The target was the bacterial molybdopterin synthase catalytic subunit.

Target sequence: MKIVQTIITSEKIFIEQFRNAVSSPAAGAVVTFTGEVRDHDNGRAVRSLTYEVHPKAEVVLREIVESVIKLRDIEKVAVAHRFGLIPIGESAFIVAVSAAHRISAFKVCEEIVEKVKADLPIWKHQVFLDGTAEWVNSA

Starting minibinder sequence: MVKKLTKEEAKKYIEEALKEAEKDEKLRIYLIIRAEGKDGKEGKSIPPYFKKNTTKKELNEVLKEINKLKADKVNVKISKVR

The two are predicted to dock like this:
């Protein structure tokens, strides 16, 4: 099965788990992406960041991944998005793709990242050091 | 995109997305709404999602839930998936 994982979790996620999950002797290329929590946004210092998810977010995540991999030949894919309070510097979002050759691995990884940022029903609450807060689209 | 809207603007925004979904059998719409507030006591996540072919009854229920929010403005995200 090409889709190894599509998970929405409150637990800490680690890039090497997802990189290892897509290992295959048939894959000559692996591409990974991690979206990590920054200490600032638009020049404003961030105190904390909390993600909220729609109850159907995991179903939507799987559907996004399925739609992307139909278009290109890859070996394995694993994707996770974390929710809840995420410390600065930790991963919020991880994609790992293995394929026979690098072009497919790059293209699928990029397309998954872009579609998740656009379409996944998840959003984040940023609290800034000045005490103000905003709800924004996912990073 | 997250938008900060009045309740009336939010209703119109949702209705436009539903009209789009009625024209496209593959389009699914997921909605997240939270009232504008400092501590979250006044804000609720309204956990509705929309199937394709959302009924008039289901739409009215979502719109009624928006009316119950105790804030002048709401934060709205509409996610569209094909």
């Amino acid at each position: 099965m090409k889709i190894v994982q599509t998970i929405i979790t409150s637990e800490k996620i680690f890039i090497e788990q997802f990189r290892n999950a897509v290992s295959s002797p048939a894959a000559g290329a692996v591409v990974t992406f991690t979206g990590e929590v920054r200490d600032h946004d638009n020049g404003r210092a961030v105190r904390s960041l909390t993600y909220e998810v729609h109850p159907k977010a995991e179903v939507v995540l799987r559907e996004i991944v399925e739609s992307v991999i139909k278009l290109r030949d890859i070996e394995k894919v694993a994707v996770a998005h974390r929710f809840g309070l995420i410390p600065i510097g930790e991963s919020a979002f991880i994609v790992a793709v293995s394929a026979a050759h690098r072009i497919s691995a790059f293209k699928v990884c990029e397309e998954i990242v872009e579609k998740v940022k656009a379409d996944l029903p998840i959003w984040k609450h940023q609290v800034f050091l000045d005490g103000t807060a905003e709800w924004v689209n996912s990073a | 995109m997250v938008k900060k809207l009045t309740k009336e603007e939010a209703k119109k925004y949702i209705e436009e997305a539903l009209k789009e979904a009625e024209k496209d059998e593959k389009l699914r719409i997921y909605l997240i709404i939270r009232a504008e507030g400092k501590d979250g006591k006044e804000g609720k996540s309204i956990p509705p999602y929309f199937k394709k072919n959302t009924t008039k009854k289901e739409l009215n229920e979502v719109l009624k839930e928006i009316n119950k929010l105790k804030a002048d403005k709401v934060n709205v995200k509409i996610s569209k998936v094909r």

None of these binders was made or assayed; all structures and binding effects are predictions.

The first mutant carried K77→H. The binder's K77 had hydrogen-bonded to the backbone of target L120 and I122 and to N137, while resting against W123. Following the substitution, the complex showed impaired predicted binding, so the starting design remained the current lead. Histidine only grazed target residues L120 to W123, probably because it lacked lysine's reach.

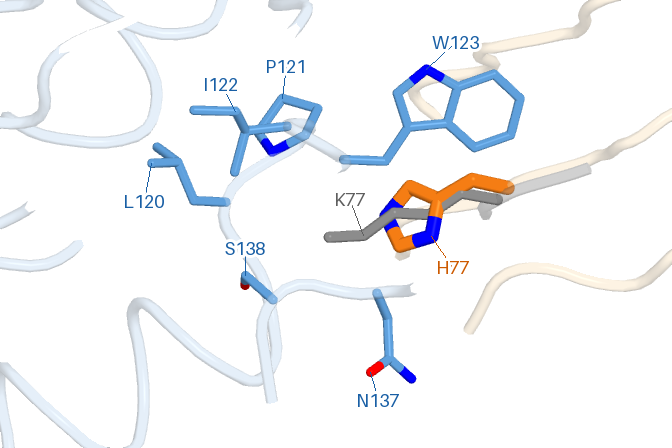
K77→H near target L120, I122, W123 and N137, with the old side chain gray, the new one orange and target residues blue. In every panel, a dashed line is a polar contact in that particular model; the text goes by what most predictions agree on, which may be fewer bonds.

I32→M changed a residue in the binder's second strand that lay against target H54, P121 and W123. In simulations, this mutant was predicted to bind more favorably, and it became the current lead. Methionine kept those contacts and added target E52, V53 and I122, while binder V81 met target V60. A longer, unbranched chain seemed to follow this surface more closely.

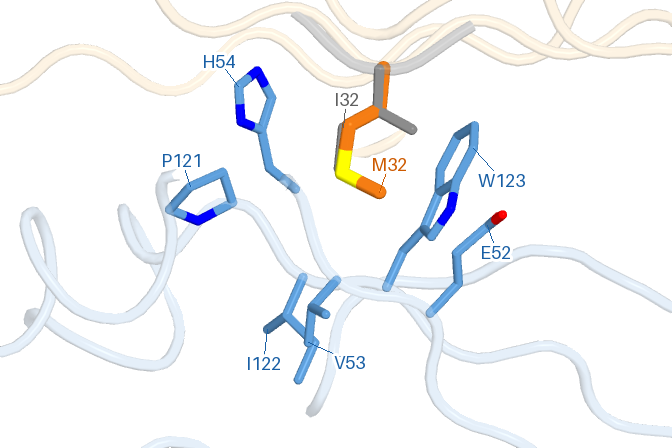
I32→M among target E52, V53, H54, P121, I122 and W123.

K41→L replaced a binder loop residue with no lasting target contact. The substitution made no appreciable difference to predicted binding and was not kept. Leucine reached target T132, but that contact apparently added little.

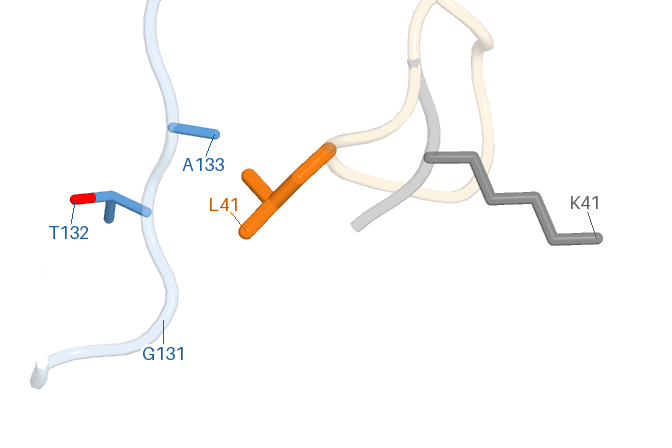
K41→L beside target G131, T132 and A133.

K77→F put an aromatic ring in place of the lysine that bonded to target L120, I122 and N137. The resulting complex showed greatly impaired computed binding. The mutant could not be placed reliably on the target, but phenylalanine's side chain cannot donate hydrogen bonds, a plausible cause.

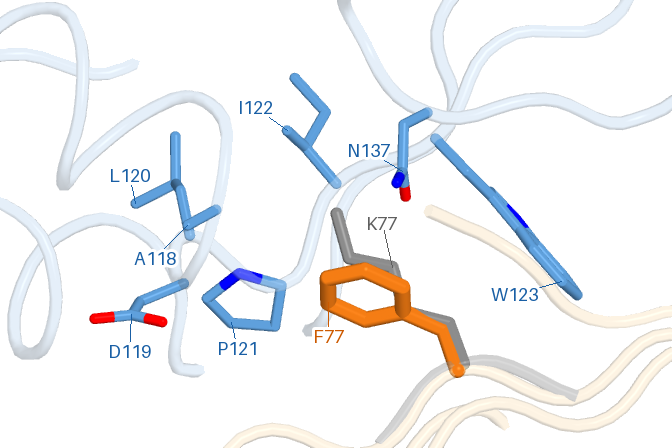
K77→F laid onto the earlier design's pose, near target L120, I122, W123 and N137.

V2→F/R28→H altered a loop valine nestled against target W123, W135, V136 and N137, and a second-strand arginine that formed a salt bridge with target E63. In simulations, the mutant was predicted to bind far less favorably than the current lead. No dependable binding arrangement emerged. Crowding by the ring, loss of the charge pair, or both could have been responsible.

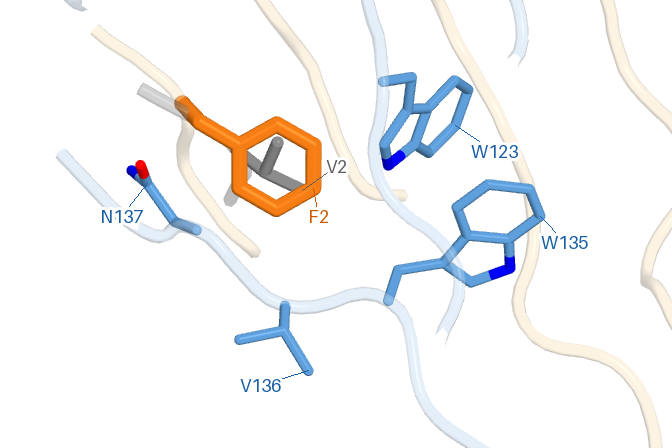
V2→F with target W123, W135, V136 and N137.

M1→E/M32→V changed the binder's first residue, which only brushed target N137, and the methionine spanning target E52 to H54 and P121 to W123. Together they were predicted to make it bind much worse. The geometry of the complex was uncertain. Valine may have been too short to cover the patch, although the new negative charge at position 1 could also have mattered.

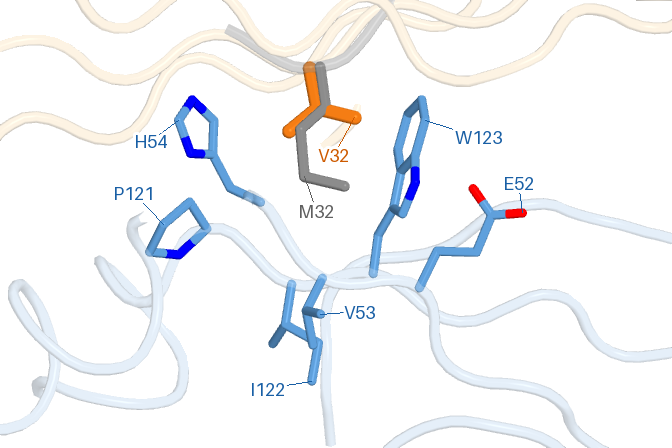
M32→V facing target E52 to H54 and P121 to W123.

V76→P affected a residue in the binder's third strand that scarcely met target W123. After this substitution, the modelled complex showed weaker binding. Proline made no persistent contact. Binder S45 gained a hydrogen bond to target E52, but binder V2 lost target W123 and V136, and binder M32 lost target P121. Proline lacks a backbone NH and may have distorted the sheet supporting the interface.

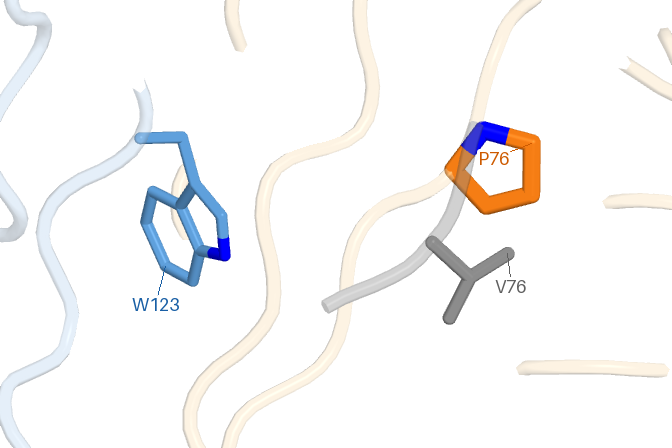
V76→P next to target W123.

V2→G/L31→T removed the side chain lying against target W123 and W135 to N137, and replaced a second-strand leucine that skimmed target H54. The mutant was computed to bind less favorably than the current lead. Glycine formed a backbone hydrogen bond with target N137, and threonine remained marginal. Binder S45 and S79 gained contacts, while N75, K77 and V81 lost some. Lost valine packing or a less stable binder fold might explain the decline.

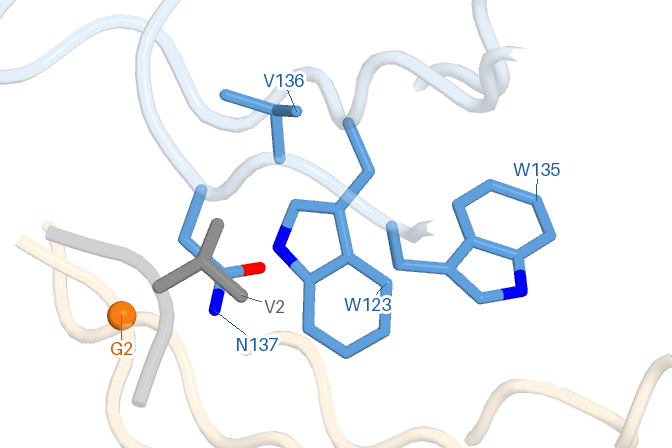
V2→G alongside target W123, W135, V136 and N137.

M32→F again replaced the methionine covering target E52 to H54 and P121 to W123. It made the binder's predicted hold on the target much worse. Phenylalanine retained these partners except E52, so contacts alone hardly explained so large a drop. With isoleucine also inferior to methionine, the site appeared to reward a flexible shape more than hydrophobicity alone.

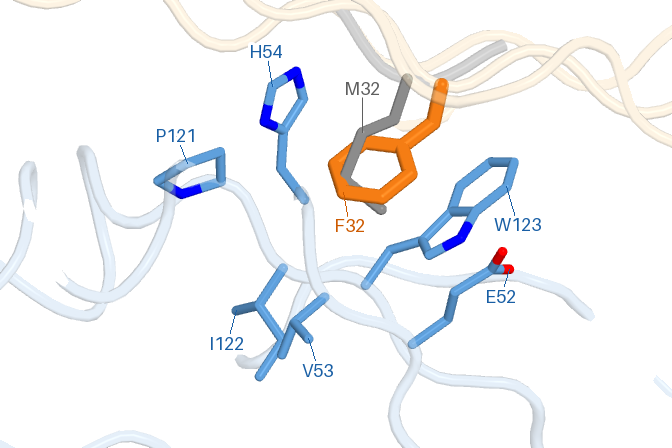
M32→F among target E52, V53, H54, P121, I122 and W123.

I33→M/S79→M exchanged a second-strand residue that only grazed target W123 and a third-strand serine resting on target P121. Following these substitutions, the complex showed impaired predicted binding. Binder M33 stayed peripheral, and M79 spread over target D119, L120 and P121, but binder K77 lost its hydrogen bond to the L120 backbone. The extra bulk may have disturbed that lysine, though neither substitution was tried alone.

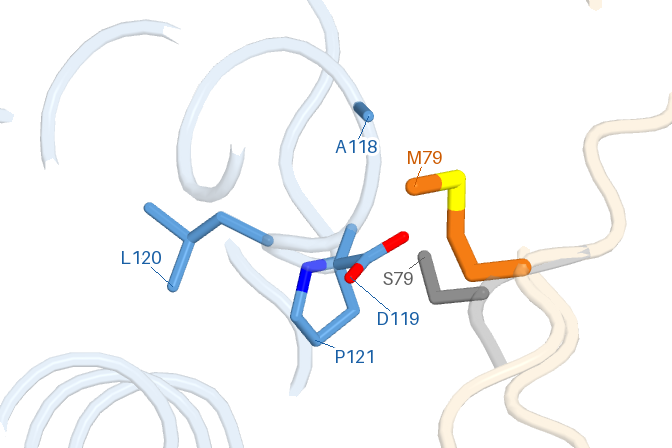
S79→M beside target A118, D119, L120 and P121.

Y30→Q/I33→W changed the second-strand tyrosine lying across target H54, K56, V60 and P121, along with the isoleucine near target W123. In simulations, the mutant was predicted to bind less favorably than the current lead. Glutamine kept only H54 and P121, and tryptophan hardly engaged the target. Losing the broad aromatic face was a likely cause, though an effect of the tryptophan could not be excluded.

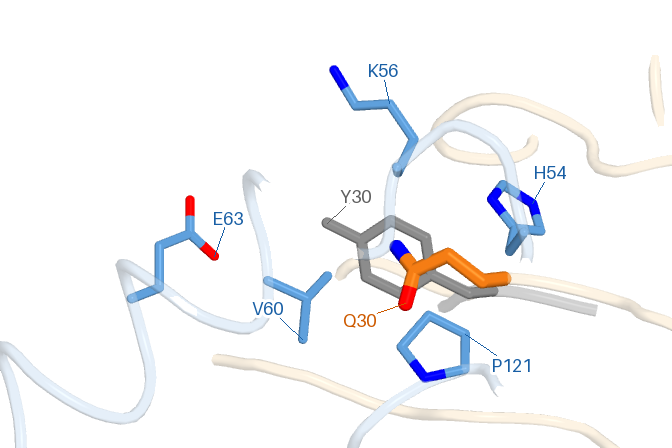
Y30→Q with target H54, K56, V60, E63 and P121.

R34→F replaced a second-strand arginine that formed a salt bridge with target E52 and leaned on W123 and W135. This was computed to make binding far worse. Phenylalanine still met the tryptophans, but the salt bridge vanished, as did the contacts of binder M32 with target E52 and binder N75 with target W123. The position apparently needed a positive charge as well as packing.

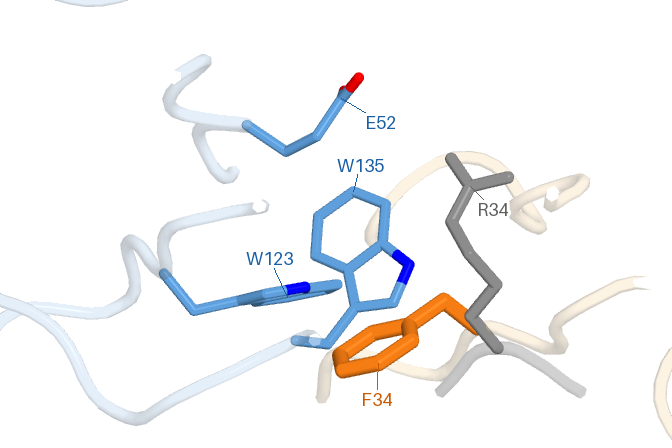
R34→F near target E52, W123 and W135.

K77→W returned to the lysine that hydrogen-bonded to target L120, I122 and N137. With tryptophan there, the complex showed severely impaired modelled binding. The ring lay against target L120, P121 and W123 without those bonds. Histidine, phenylalanine and tryptophan had all fallen short, suggesting that the target's backbone carbonyls favored an amine on a long, slender chain.

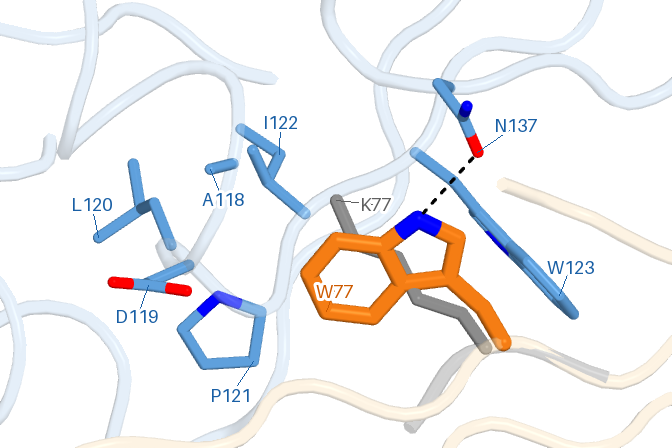
K77→W facing target A118 to W123 and N137.

R28→I/Y30→F altered the arginine paired with target E63 and the tyrosine covering target H54, K56, V60 and P121. The mutant was computed to bind less favorably than the current lead. Phenylalanine preserved the tyrosine's contacts, whereas isoleucine had no stable partner. This pointed toward the missing salt bridge, without ruling out a role for the tyrosine hydroxyl.

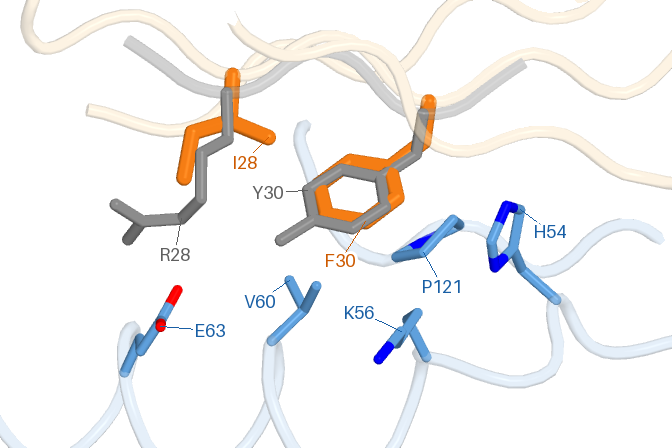
R28→I/Y30→F with target H54, K56, V60, E63 and P121.

K41→L/P47→Y changed two binder loop residues, neither in sustained contact with the target in the current lead. The pair was predicted to make binding far better, and this mutant became the current lead, retaining I32→M. Tyrosine hydrogen-bonded to target E52 and W123, lay against V53, H54, P55 and W123, and bonded to H54 through its backbone. Leucine settled on target H125 and W135. Binder Y49 gained target K56, while binder M32 and V81 lost target E52 and V60, respectively. Since K41→L alone had been neutral, the tyrosine probably drove the gain, perhaps helped by leucine's new placement.

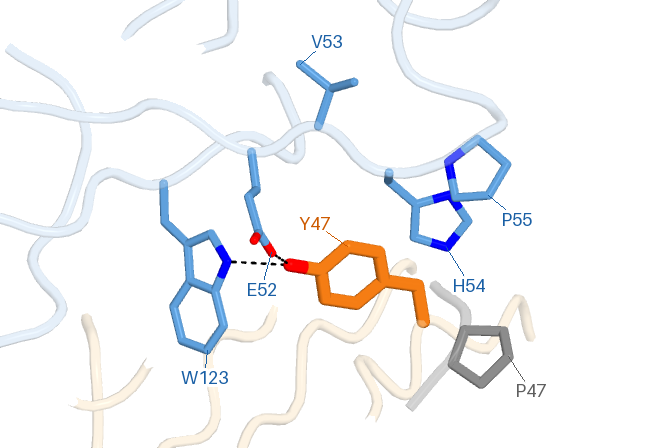
P47→Y near target E52 to P55 and W123, with the old binder laid onto the new pose.

R34→K/G40→S replaced the arginine contacting target E52, W123 and W135, and a loop glycine whose backbone hydrogen-bonded to W135. Following these substitutions, the complex showed improved predicted binding, and both were kept. Lysine preserved the salt bridge and packing, and serine hydrogen-bonded to target W135. Binder L41 gained target T50, while binder D39 lost its backbone bond to target H125. The loop may have seated better, but the substitutions' effects could not be separated.

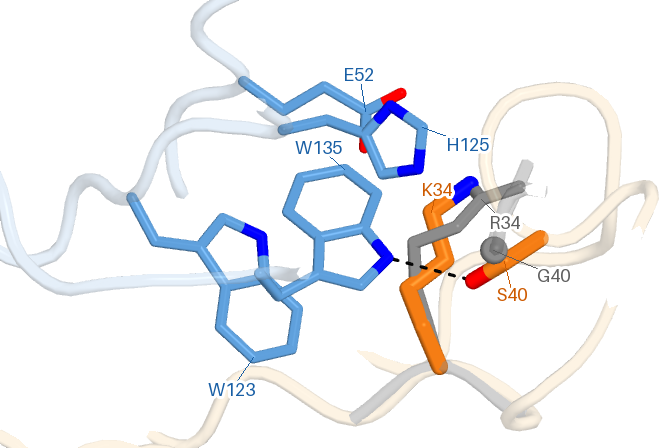
R34→K/G40→S beside target E52, W123, H125 and W135.

The best design overall carried I32→M/R34→K/G40→S/K41→L/P47→Y. Its interface was modelled with confidence, and its predicted binding was far better than that of the starting design.

Final sequence: MVKKLTKEEAKKYIEEALKEAEKDEKLRIYLMIKAEGKDSLEGKSIYPYFKKNTTKKELNEVLKEINKLKADKVNVKISKVR

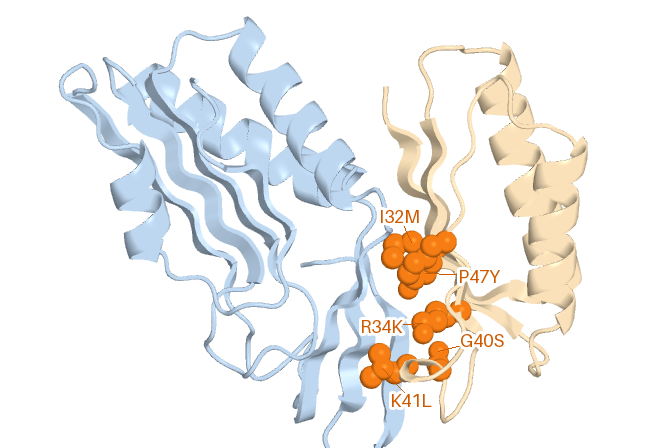
The whole final complex, with the target pale blue, the binder pale orange and side chains that differ from the start as orange spheres.

The predictions favored a binder that covered target H54, P121, W123 and W135 while satisfying nearby polar groups. On the binder's strands, that meant flexible methionine at 32, an aromatic ring at 30, a positive charge at 34 for target E52 and probably at 28 for target E63, and lysine at 77 for the target backbone. In its loops, they favored tyrosine at 47, which combined packing with hydrogen bonds, accompanied by leucine at 41, serine at 40 and valine at 2. They disfavored rings at 77, phenylalanine at 32 or 34, and proline at 76. Less certainly, since the evidence came from paired substitutions, they also disfavored valine at 32, methionine at 79, and glycine or phenylalanine at 2.